Engineer: The target is the GNAT-family toxin component of a toxin-antitoxin system from Parasutterella: MLVFEKLEPAVHNRQQFSCGNEELDVFLKKYAAQNQRISQSTTHVLANTERREEILGFITLCSSSLSIEDLNPSDLRRLPRYPIPAIKIARLAVSSRFQGNKVGSALLGHAVRSALKVREDIGVRALIVDAKTPEVASFYTKFGFKKTKNSPLYLYLFV

The starting minibinder is: GPNYGNFKNDEEAQAYVDKFVDLARKKAPDEDINAVLSIIKEGARKAPDARDVLLARIIKHLAKTRDVPLLRKIFELLIAVVRAGQ

Analyst: All structures and binding effects here are computed predictions, not measurements.

Engineer: What about A63->Q with L71->Y? Binder A63, in helix 3, grazes target R113 and K117; binder L71, in helix 4, rests against target F4, G109, H110 and R113.

Analyst: Computed binding goes down, and no reliable pose emerges. The larger side chains may crowd the interface, but neither can be singled out. The start remains the working design.

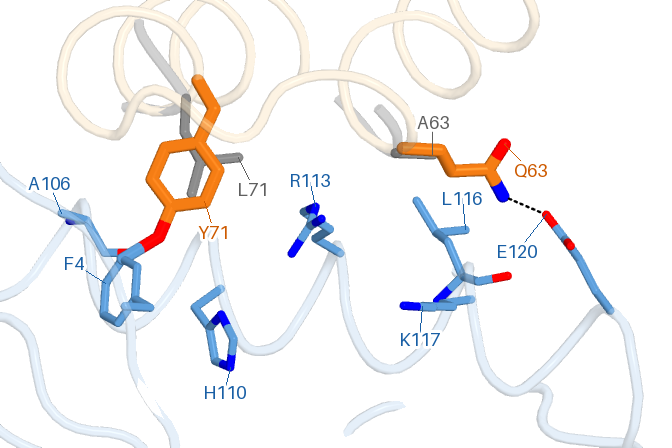
L71->Y and A63->Q near target F4, H110, R113 and K117, with old side chains gray, new ones orange and target residues blue. Only one of the repeated predictions is pictured each time, with dashes for its possible hydrogen bonds; only those that persist from model to model count as bonds in the text.

Engineer: And F75->N? This helix 4 ring contacts target L108, G109, V112 and F143.

Analyst: A large predicted loss, so F75 stays. The binder has no dependable placement, probably because small, polar asparagine cannot cover that hydrophobic patch.

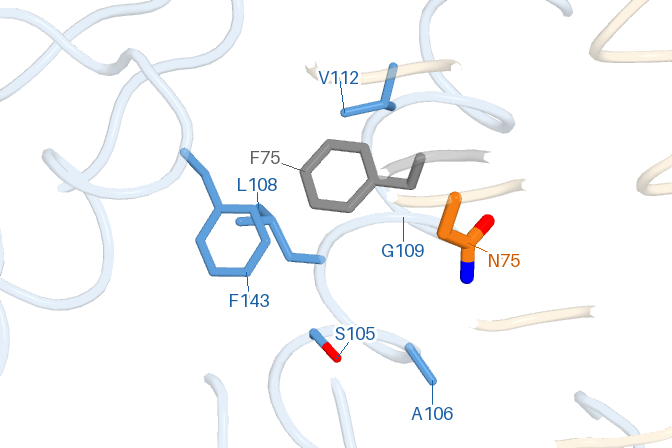
F75->N among target L108, G109, V112 and F143.

Engineer: What does R83->M do? From helix 4, the arginine lies against target K142 and hydrogen-bonds to the backbone of T141 and K142.

Analyst: Computed binding hardly moves, and the candidate is set aside. Methionine only brushes target K142, suggesting those hydrogen bonds contribute little.

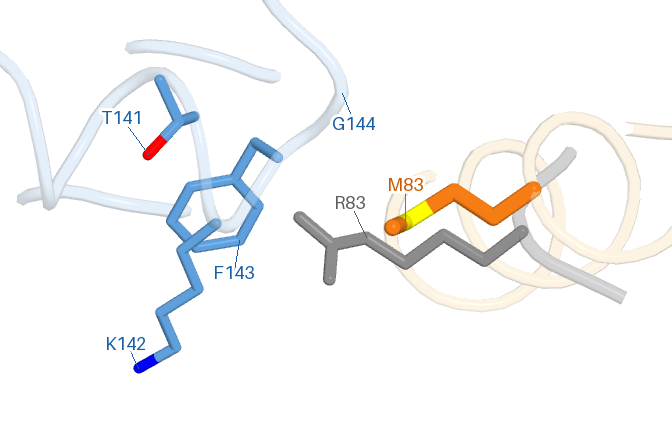
R83->M beside target T141, K142, F143 and G144.

Engineer: Take V68->S, L71->M and E76->I, all in helix 4. V68 contacts target L2, V3, F4 and L46, with a backbone hydrogen bond to L2. L71 meets target F4, G109, H110 and R113, and E76 hydrogen-bonds to target S105.

Analyst: That brings a predicted loss, and none is kept. The pose changes: binder S68 and I76 lack stable contacts, while M71 meets target K102, S105 and F143. Losing valine's hydrophobic anchoring may contribute, though the replacements are not separated.

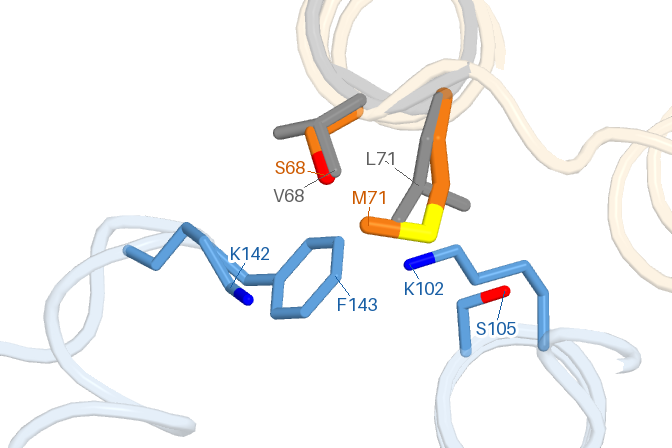
L71->M and V68->S near target K102, S105 and F143, with the old binder overlaid on the new pose.

Engineer: How about I59->R with R83->K? I59, in helix 3, leans on target L116, and R83 bonds to the backbone of target T141 and K142.

Analyst: A large predicted gain makes this the working design. R59 contacts target L116 and V159, K83 keeps the bond to target K142, and binder L62 and A63 now reach target L116. Broader packing may outweigh the like charge of nearby target R119, but the credit belongs to the pair.

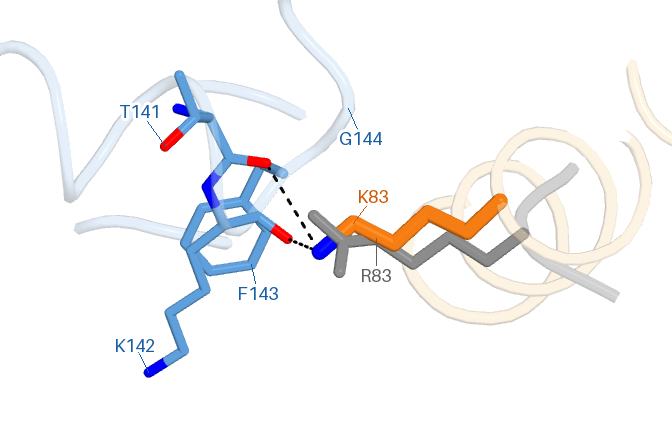
R83->K beside target T141, K142, F143 and G144.

Engineer: What of V68->Y, F75->I and I79->L? Along helix 4, V68 covers target L2, V3, F4 and L46; F75 covers target S105, L108, G109, V112 and F143; and I79 also touches F143.

Analyst: Computed binding goes down sharply, so the candidate is dropped. No trustworthy pose emerges. All three remain largely hydrophobic, which suggests that shape matters too.

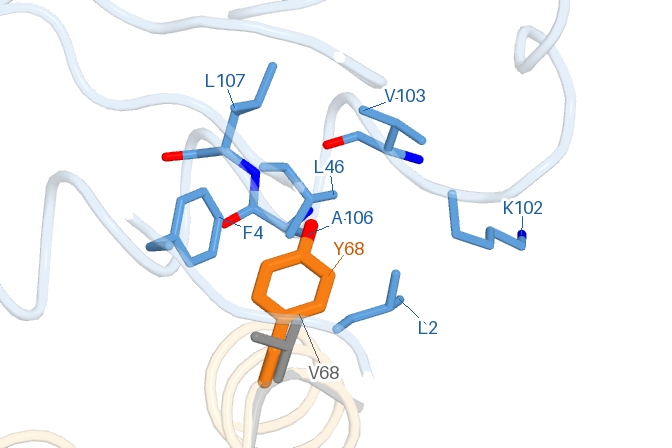
V68->Y overlaid on the earlier pose, near target L2, F4 and L46.

Engineer: And L71->E with I79->N? L71 sits against target F4, G109, H110 and R113, and I79 against target F143.

Analyst: The predicted loss is large, and neither is kept. Yet E71 gains a salt bridge to target R113 and a hydrogen bond to H110, while N79 bonds to the backbone of target K142 and G144. These bonds may not repay the cost of stripping water from polar groups.

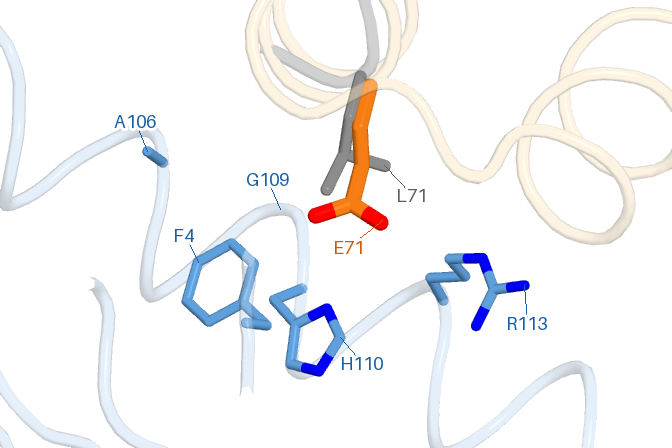
L71->E near target G109, H110 and R113.

Engineer: What happens with R72->V? This helix 4 arginine lies along target K102, S105 and A106.

Analyst: Computed binding goes up, and V72 joins the working design. It keeps those contacts, while binder E76 gains a salt bridge to target K102 and binder Q86 bonds to the backbone of target G144; binder L71 leaves target F4. Removing a positive charge beside K102 probably helps.

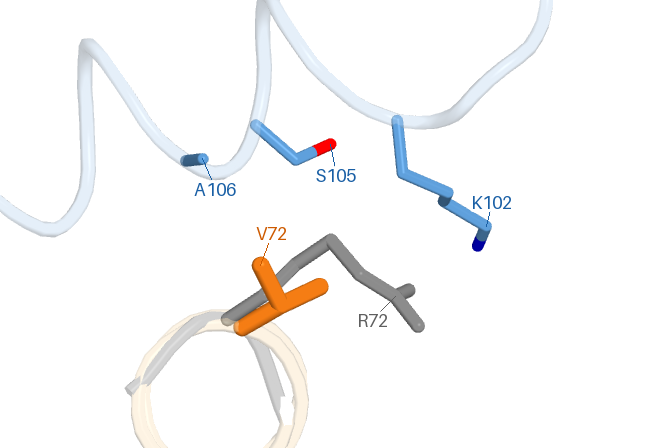
R72->V facing target K102, S105 and A106.

Engineer: Consider A63->I with L71->F. A63 now touches target L116, and L71 touches target G109, H110 and R113.

Analyst: There is little predicted change, so neither carries forward. I63 keeps target L116 and F71 adds target F4, but binder R59, L62 and V72 each lose a contact, possibly cancelling any benefit.

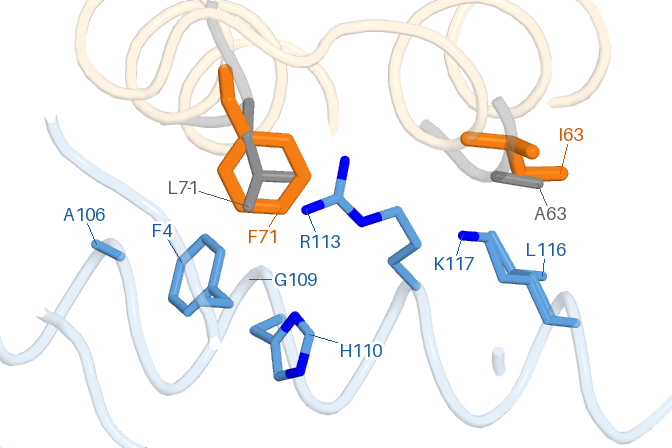
L71->F and A63->I near target F4, H110, R113 and L116.

Engineer: What about D10->E, T65->V and L78->F? D10, in helix 1, has no lasting target contact. Loop residue T65 makes a backbone hydrogen bond to target R113, and L78, in helix 4, skims target V112.

Analyst: A predicted gain, and all three enter the working design. E10 still lacks a stable contact, V65 keeps the bond, and F78 meets target V159. Binder K83 adds target G144, while binder L62 and A63 loosen from target V112 and L116, respectively. The ring's reach may help, but its effect is not isolated.

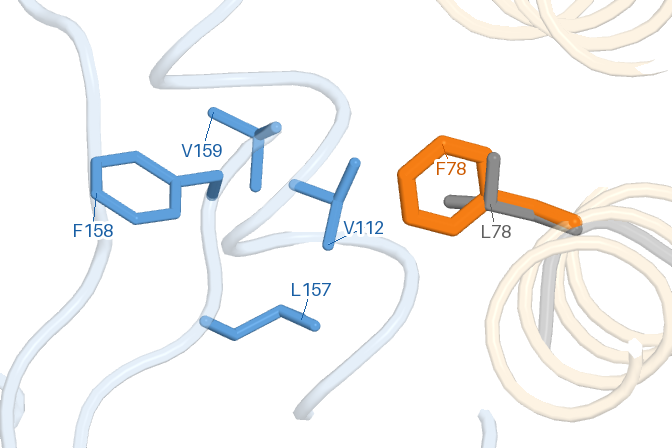
L78->F near target V112, L157, F158 and V159.

Engineer: And V82->K? This helix 4 valine only grazes target G144 and L157.

Analyst: Computed binding holds level, and V82 stays. Lysine contacts target L157 and bonds to the backbone of F158, but binder K83 and Q86 lose contacts, apparently an even trade.

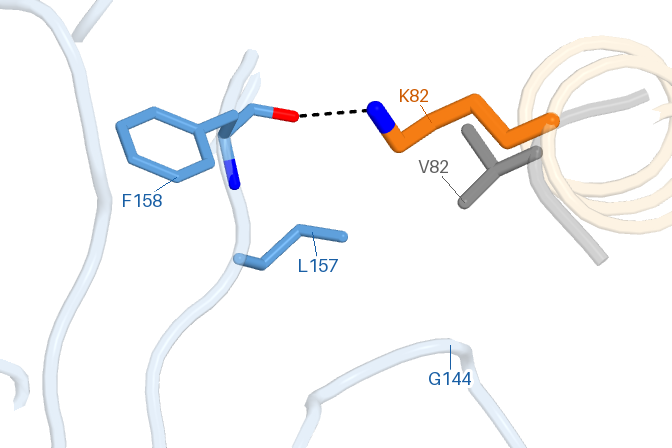
V82->K beside target G144, L157 and F158.

Engineer: How does A63->R fare? The alanine now lightly touches target R113, L116 and K117.

Analyst: With no clear predicted gain or loss, it is not adopted. Arginine lies against target L116, K117 and E120, forming a salt bridge with E120. Competition from water may limit that bridge's value.

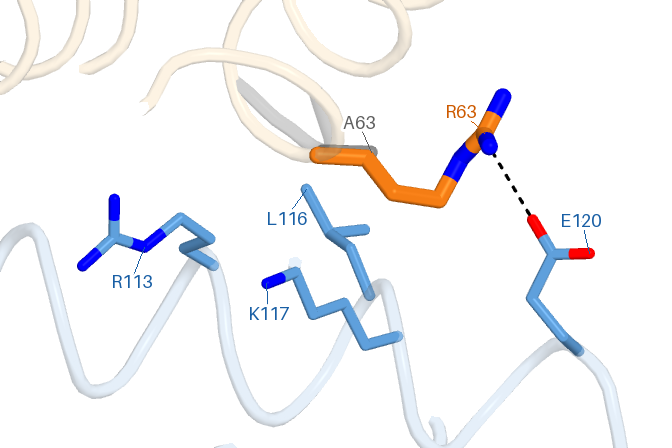
A63->R near target L116, K117 and E120.

Engineer: And A63->I alone, starting from those same light contacts?

Analyst: Computed binding is about the same, so alanine remains. Isoleucine rests on target L116, where extra packing from this position seems to add little.

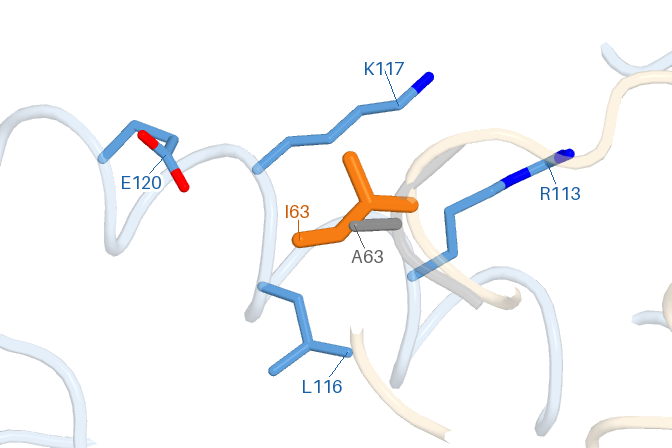
A63->I near target R113, L116 and K117.

Engineer: What about Q86->N? The binder's terminal residue contacts target K146 and bonds to the backbone of G144.

Analyst: Predicted binding barely shifts, and Q86 is retained. The shorter asparagine loses the bond and just brushes target K146, so these contacts look dispensable.

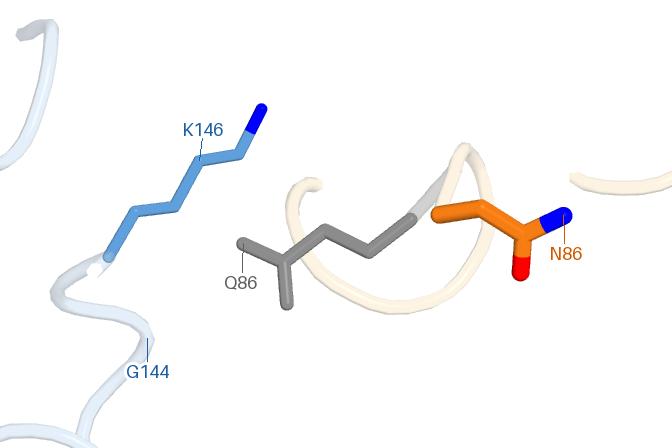
Q86->N beside target G144 and K146.

Engineer: Take L62->D with L71->D. L62, in helix 3, contacts target L116, and L71 contacts target G109, H110 and R113.

Analyst: Computed binding goes down steeply, and both leucines stay. Each aspartate forms a salt bridge with target R113, but position 71 loses its packing and binder R59 leaves target V159. Charge pairing seems a poor substitute for nonpolar contact here.

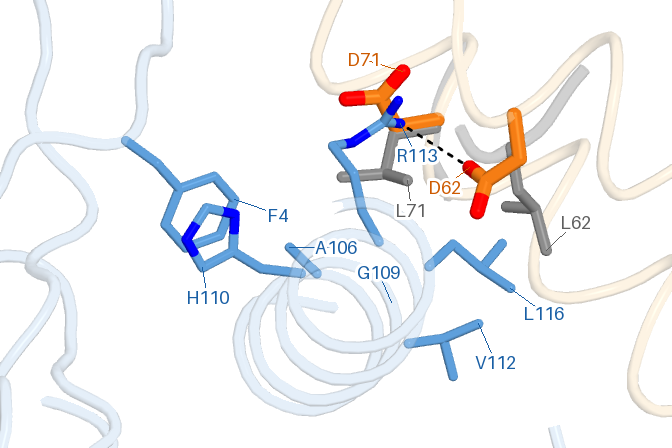
L71->D and L62->D around target H110, R113 and L116.

Engineer: How about A63->P with R66->E? A63 skims target R113, L116 and K117, and binder loop residue R66 skims R113.

Analyst: The prediction is essentially unchanged, and the working design stands. P63 touches target L116, while E66 grazes target R113 and K117, perhaps too lightly for the charge reversal to matter.

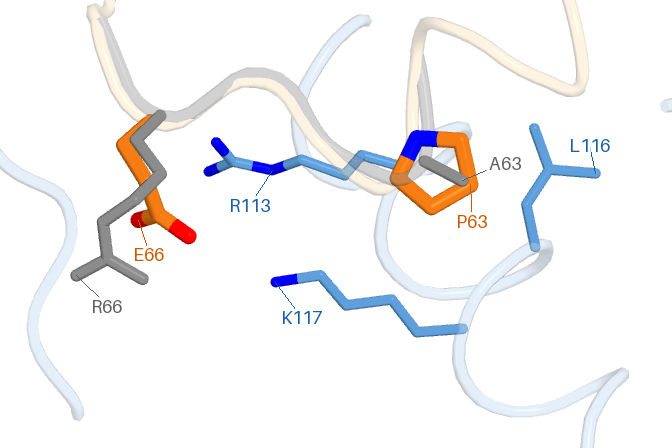
A63->P and R66->E near target R113, L116 and K117.

Engineer: And A63->I with K83->L? A63 has those same glancing contacts, while K83 touches target G144 and bonds to the backbone of K142.

Analyst: Computed binding stays level, and neither is kept. I63 meets target L116, and L83 keeps target G144 without the hydrogen bond, which again appears optional.

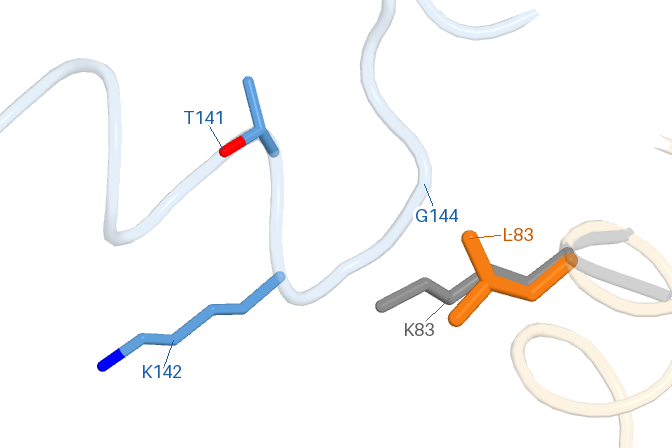
K83->L beside target T141, K142 and G144.

Engineer: Which design comes out best overall?

Analyst: The one carrying D10->E, I59->R, T65->V, R72->V, L78->F and R83->K, with a large predicted gain over the start: GPNYGNFKNEEEAQAYVDKFVDLARKKAPDEDINAVLSIIKEGARKAPDARDVLLARIRKHLAKVRDVPLLVKIFELFIAVVKAGQ

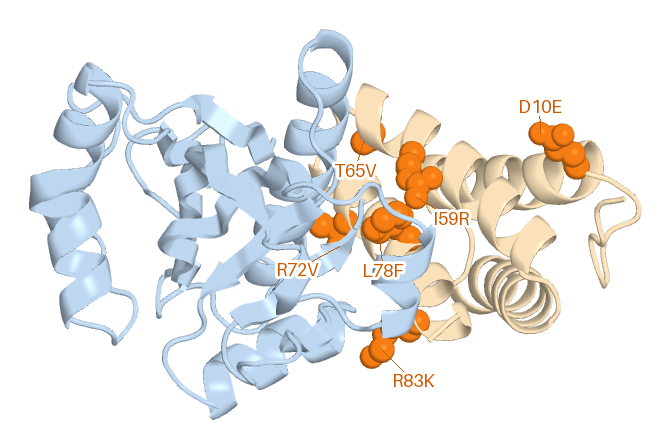
The final complex, with the target pale blue, the binder pale orange and side chains that differ from the start as orange spheres.

Engineer: What does this target want from a binder?

Analyst: The predictions favor a hydrophobic face on helix 4: V68 against the target's strands, L71 against target G109, H110 and R113, an aromatic F75 on target L108, V112 and F143, and I79 beside that same F143. Near target K102, they favor valine over arginine at binder position 72, with E76 supplying the opposite charge. Binder R59, L62 and F78 extend the packing across target L116 and V159, although R59 and F78 bring predicted gains only as parts of combinations.

Binder positions 63, 82, 83 and 86 look more tolerant. The predictions argue against a small polar residue at 75, and against combinations that put an acid at 71 or reshape several central side chains at once. Where salt bridges replace leucine packing, computed binding goes down.